Biochemist: The target is a Curtobacterium nucleotidyl transferase of the AbiEii/AbiGii toxin family: MPAPEYVMVAIEQQIADKVAAMMERSHGGDGRSSRAKDLVDLALIAQNLPCDAGLLRDALEVQITTRGLDPFVQVDASDSIQRTFATVAKKAPDLRITWQDAVALTNRMVGPVLTGAIAAGRWDPQWGAWR

The starting design is a 75-residue minibinder: SSIEKEIKRFVEGFLESARININEDELTKKGLSIFLYLYDDDVEKYKLEKVSDDDKKFFKKEMKKALKEFEKKNQ

Here is the predicted structure of the unmutated complex.
Amino acid sequence: MPAPEYVMVAIEQQIADKVAAMMERSHGGDGRSSRAKDLVDLALIAQNLPCDAGLLRDALEVQITTRGLDPFVQVDASDSIQRTFATVAKKAPDLRITWQDAVALTNRMVGPVLTGAIAAGRWDPQWGAWR
Amino acid sequence: SSIEKEIKRFVEGFLESARININEDELTKKGLSIFLYLYDDDVEKYKLEKVSDDDKKFFKKEMKKALKEFEKKNQ
């Protein structure tokens, strides 16, 4: 089978990149505003765009391996993200959500894929659920 | 790798989940604003050119085309 051709904004790859960025050790501080934007982006994606569970798993595995991340089964928001989320989220189109709800929504999307509870399926952003 | 491929992929995914009784202009405006907001990360990260007015016109054309195809499938 041909390998998927890189498309710069393939949604599963964007999700994986933003999740991995949030989970990297952030001792450099350079991505603080960008990390809050990563959670804002994930919430926008989860509310508006479908994605494929298999492709998302593949993308997550690539990002976790490439960045050398410790294994995780859910995404967490750093204190920096928690403090800055509301300010960054004001700039997002049609997004009215707290950082707590953004984390919960993101984990509703990526958690089942990370744990292997979902191996195949399509994310339904209207219902916030896998089908 | 062209922005047109990215627009086509976004439009396809965005409309897959859209409710059909939303006004076409409102749906296009919403889709474009989300696309632009997400694409800005890629512009900064990969040093890409910003979305041009012609790209925005292409987005709107793709939305019309995709909505017409969606209506066809649901007849």

Where do they meet?

Structural biologist: The binder's first helix lies against target Met8, Leu49, Pro50 and Pro125. Its second helix covers target Val40, Leu44, Ile45 and the stretch from Lys91 to Pro93, with charged residues alongside. All structures and binding effects here are predicted, not measured.

Biochemist: What does Ser17Gly do in the first helix?

Structural biologist: It ranks about level with the start, which remains the working design. Serine rests against target Pro125, whereas glycine makes a backbone hydrogen bond to target Gln126, so one contact may offset the other.

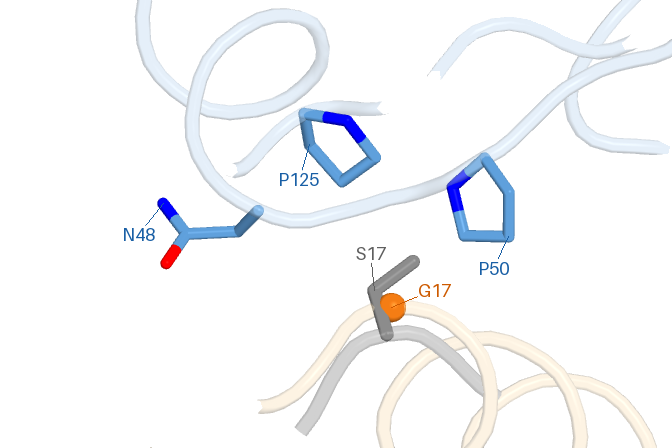
Ser17Gly near target Asn48, Pro50 and Pro125, with the old side chain gray, the new one orange and target residues blue. Here and below, any dashes link polar atoms that lie close in one sampled model; the discussion ignores those that don't recur across predictions.

Biochemist: And Leu38Gln, in the second helix?

Structural biologist: That is expected to hurt badly. Leucine sits against target Asp41 and Ile45, and with glutamine the binder has no reliable placement. A polar amide probably pays too much for leaving water to lie beside the isoleucine.

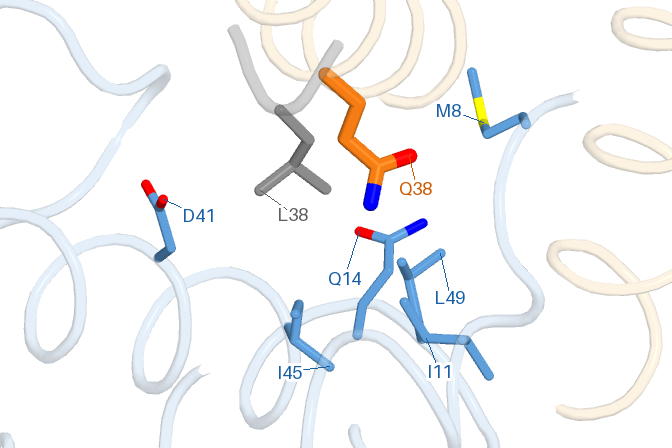
Leu38Gln among target Met8, Ile11, Gln14, Asp41, Ile45 and Leu49.

Biochemist: How does Ser33Tyr fare, earlier in that helix?

Structural biologist: It comes out behind in the prediction. Both side chains touch target Pro93, and contacts even appear elsewhere, including binder Tyr46 with target Val9. The contacts don't explain the drop.

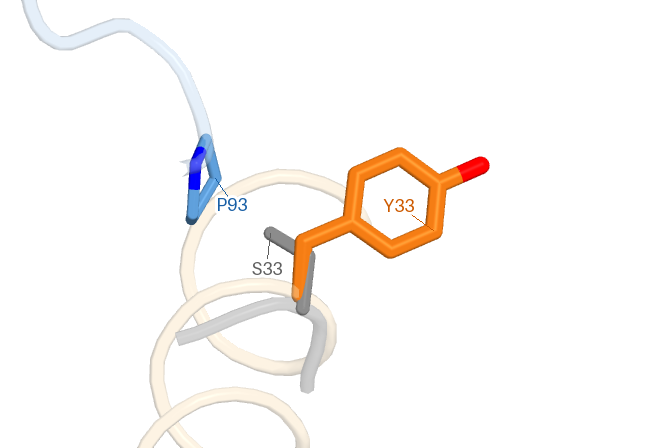
Ser33Tyr beside target Pro93.

Biochemist: What about Glu16Val, in the first helix?

Structural biologist: It ranks lower. Glutamate lies against target Pro50 and forms a salt bridge with target Arg122. Valine does neither and only grazes target Gln126, while binder Phe14 loses target Leu49. The missing charge pair is a likely cause.

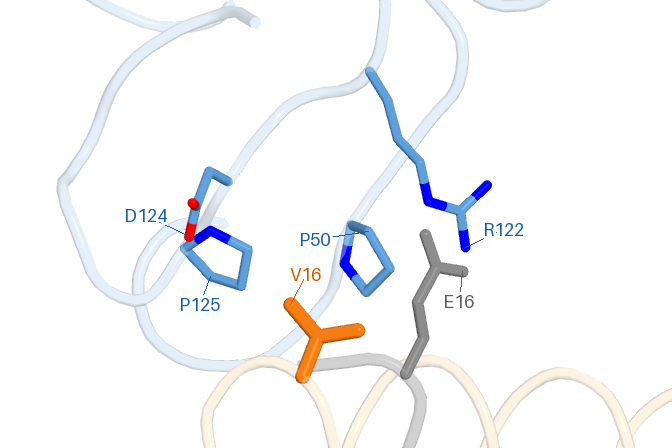
Glu16Val with target Pro50, Arg122, Asp124 and Pro125.

Biochemist: What happens with Ile34Asp, in the second helix?

Structural biologist: It falls far behind in the prediction. Isoleucine leans on target Asn48, but the aspartate variant cannot be placed with confidence. Partly burying a charge in place of a hydrocarbon is probably costly.

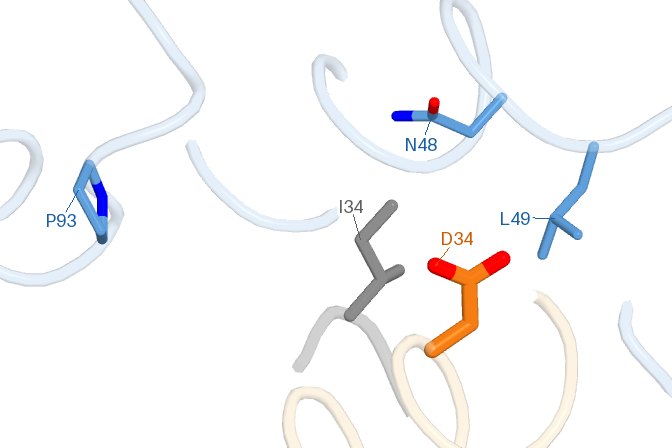
Ile34Asp near target Asn48, Leu49 and Pro93.

Biochemist: And Ile34Val at the same position?

Structural biologist: The ranking hardly moves, so isoleucine stays. Valine keeps target Asn48 and adds target Pro93, though binder Phe14 loses target Leu49. This suggests that nonpolar character matters more here than exact size.

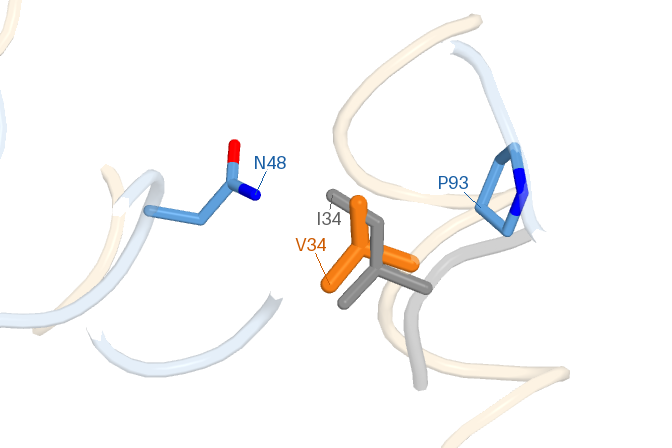
Ile34Val with target Asn48 and Pro93.

Biochemist: What does Glu16Arg do?

Structural biologist: It ranks far lower. No dependable complex emerges, so I can only infer that arginine replaces glutamate's attraction to target Arg122 with repulsion. That would fit the milder penalty for neutral valine.

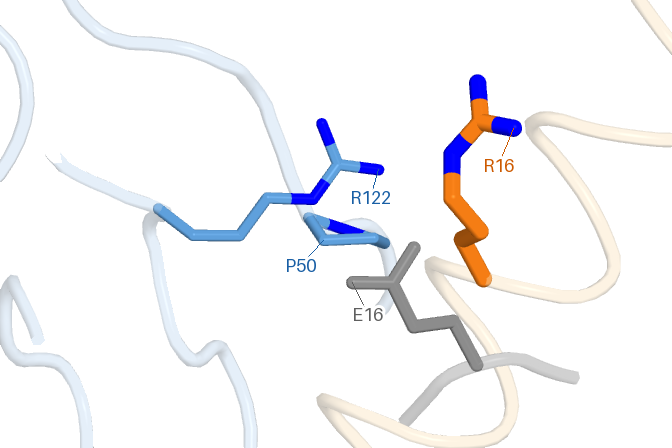
Glu16Arg laid onto the earlier design's pose, with target Pro50 and Arg122.

Biochemist: How about Tyr37Phe, in the second helix?

Structural biologist: This replacement is expected to help, and it enters the working design. The ring keeps its contacts with target Val40, Leu44, Lys91, Ala92 and Pro93. Packing against target Lys37 drops out at this step, and binder Ile34 gains target Pro93. This largely nonpolar surface may prefer a ring without a hydroxyl to satisfy.

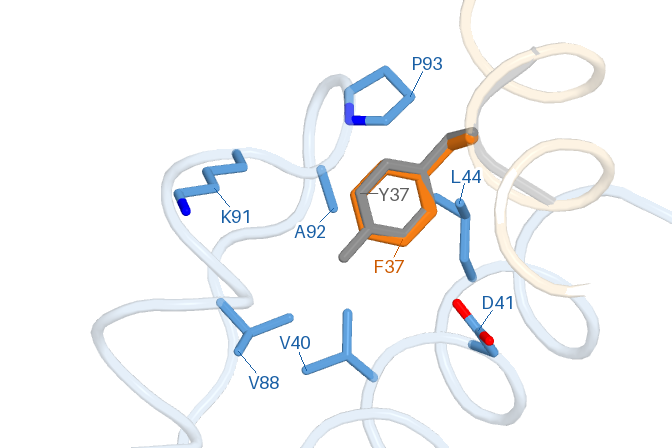
Tyr37Phe among target Val40, Asp41, Leu44, Val88, Lys91, Ala92 and Pro93.

Biochemist: On that background, what does Leu38Ile do?

Structural biologist: It comes out far behind in the prediction. Leucine's fit against target Asp41 and Ile45 gives way to an uncertain binding arrangement. The two residues are equal in size and both nonpolar, so isoleucine's branch near the backbone is the likely problem.

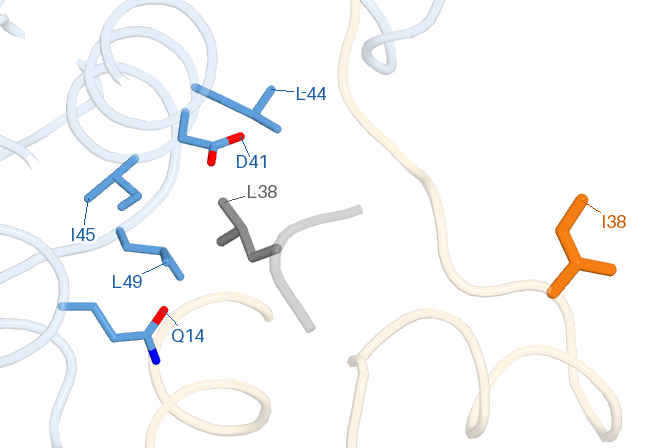
Leu38Ile laid onto the earlier design's pose, with target Gln14, Asp41, Leu44, Ile45 and Leu49.

Biochemist: And Arg19Pro, in the loop after the first helix?

Structural biologist: It ranks higher and is carried forward with Phe37. Both residues touch target Gln126, while binder Asp42 and Tyr46 lose their contacts with target Tyr6. Proline might stiffen the loop usefully, but the contacts don't account for the gain.

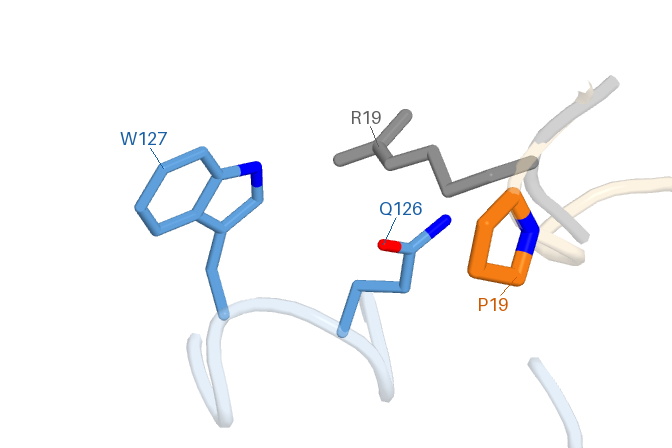
Arg19Pro beside target Gln126 and Trp127.

Biochemist: What comes of Asp40Gln, in the second helix?

Structural biologist: It ranks about the same and isn't kept. Aspartate has no lasting contact with the target, and glutamine only brushes target Lys37, probably too lightly to matter.

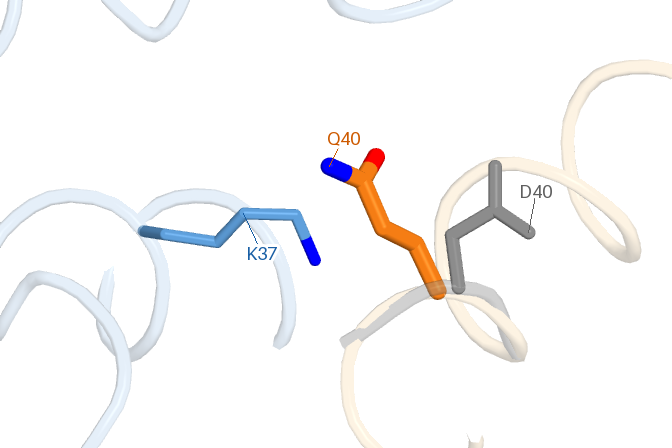
Asp40Gln near target Lys37.

Biochemist: And Glu49Asp, in the loop beyond that helix?

Structural biologist: The prediction is essentially unchanged, so glutamate stays. Neither acid engages the target consistently, and a new contact between binder Glu6 and target Val7 brings no evident benefit.

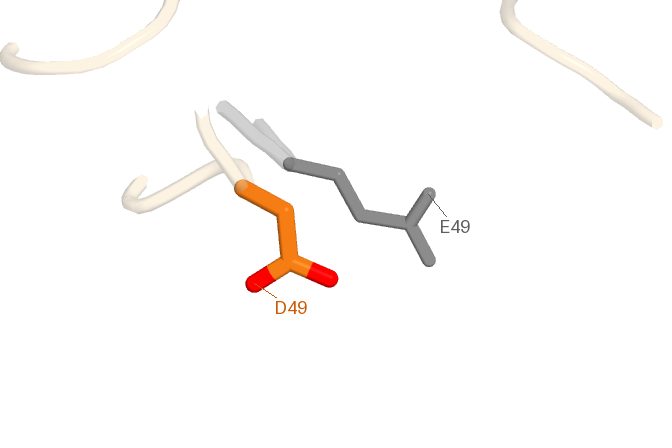
Glu49Asp, with no target residue close enough to draw.

Biochemist: How does Leu38Phe compare?

Structural biologist: It is expected to hurt. The ring retains target Asp41 and Ile45 and adds Leu44, but its neighbors rearrange. Binder Phe37 loses a backbone hydrogen bond to target Lys37, binder Phe14 leaves target Asn48, and binder Asp41 trades its salt bridge with target Lys18 for one with Lys37. The extra bulk may shift how the helices sit.

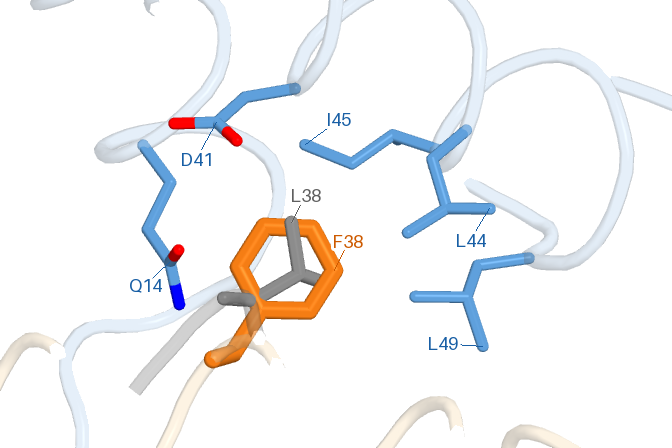
Leu38Phe among target Gln14, Asp41, Leu44, Ile45 and Leu49.

Biochemist: What about Glu6Asp, early in the first helix?

Structural biologist: It comes out roughly even and isn't adopted. In the working design, glutamate just skims target Val9. Aspartate touches target Val7 and Met8 and hydrogen-bonds to the Met8 backbone, so added contacts alone don't ensure a gain.

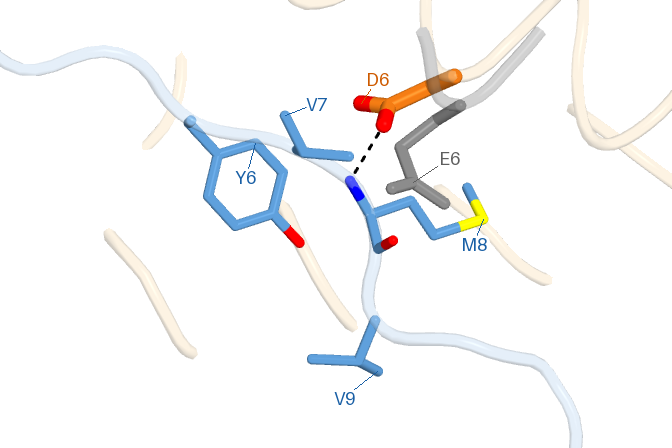
Glu6Asp with target Tyr6, Val7, Met8 and Val9.

Biochemist: What does Leu38Trp do?

Structural biologist: It ranks far lower. Tryptophan keeps target Asp41 but contacts target Ile11 instead of Ile45. It is probably too large to settle where leucine fits.

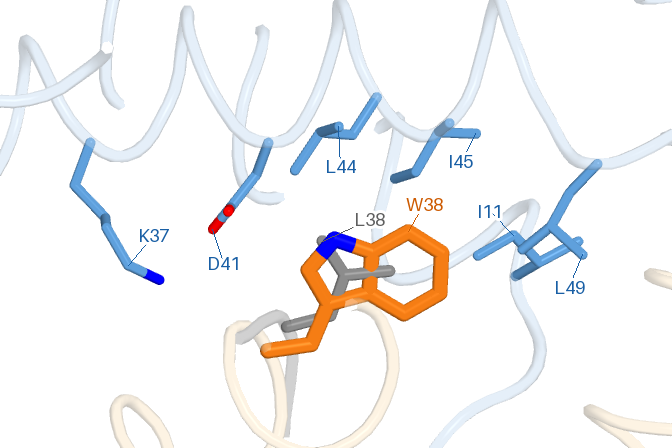
Leu38Trp among target Ile11, Lys37, Asp41, Leu44, Ile45 and Leu49.

Biochemist: And Glu6Arg?

Structural biologist: It comes out ahead in the prediction and joins the working design. Where glutamate scarcely reaches target Val9, arginine lies against it and hydrogen-bonds to the backbone of target Met8. Aspartate also bonds to that backbone without benefit, so arginine's reach, packing or positive charge may make the difference.

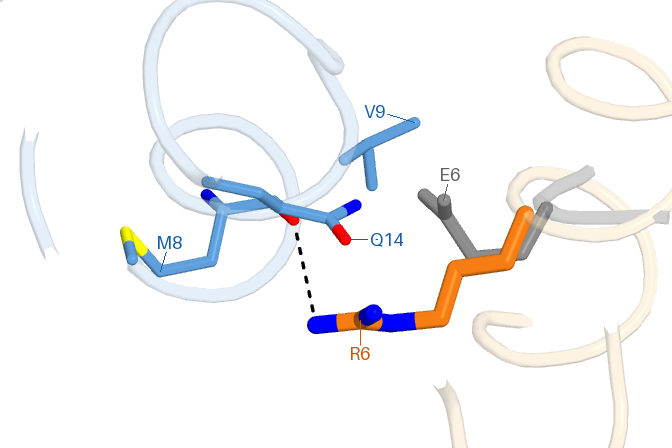
Glu6Arg with target Met8, Val9 and Gln14.

Biochemist: Which design is best overall?

Structural biologist: Glu6Arg + Arg19Pro + Tyr37Phe ranks far higher than the start, with a confidently predicted interface. Its sequence is: SSIEKRIKRFVEGFLESAPININEDELTKKGLSIFLFLYDDDVEKYKLEKVSDDDKKFFKKEMKKALKEFEKKNQ

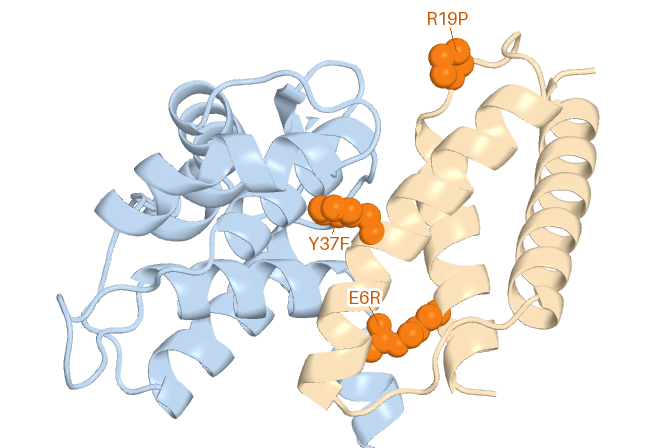
The whole final complex, target pale blue and binder pale orange, with the side chains from Glu6Arg + Arg19Pro + Tyr37Phe as orange spheres.

Biochemist: So what does this target want from a binder?

Structural biologist: The predictions favor a closely fitted nonpolar center. That means Phe37 between target Val40, Leu44 and Pro93, Leu38 against target Ile45, and isoleucine or valine at position 34 beside target Asn48. Binder Phe10 and Phe14 cover target Leu49, though no step tests them.

Around that center, they favor Glu16 paired with target Arg122, Arg6 reaching target Met8 and Val9, and proline at loop position 19. Binder Asp41 forms modelled salt bridges with target Lys18 and Arg35, and binder Lys45 with target Asp17, but both are untested and also sit near like charges.

The predictions argue against aspartate at binder position 34, tyrosine at 33, and removing or reversing the charge at 16. Position 38 looks especially demanding: polar, differently branched and aromatic replacements all rank below leucine.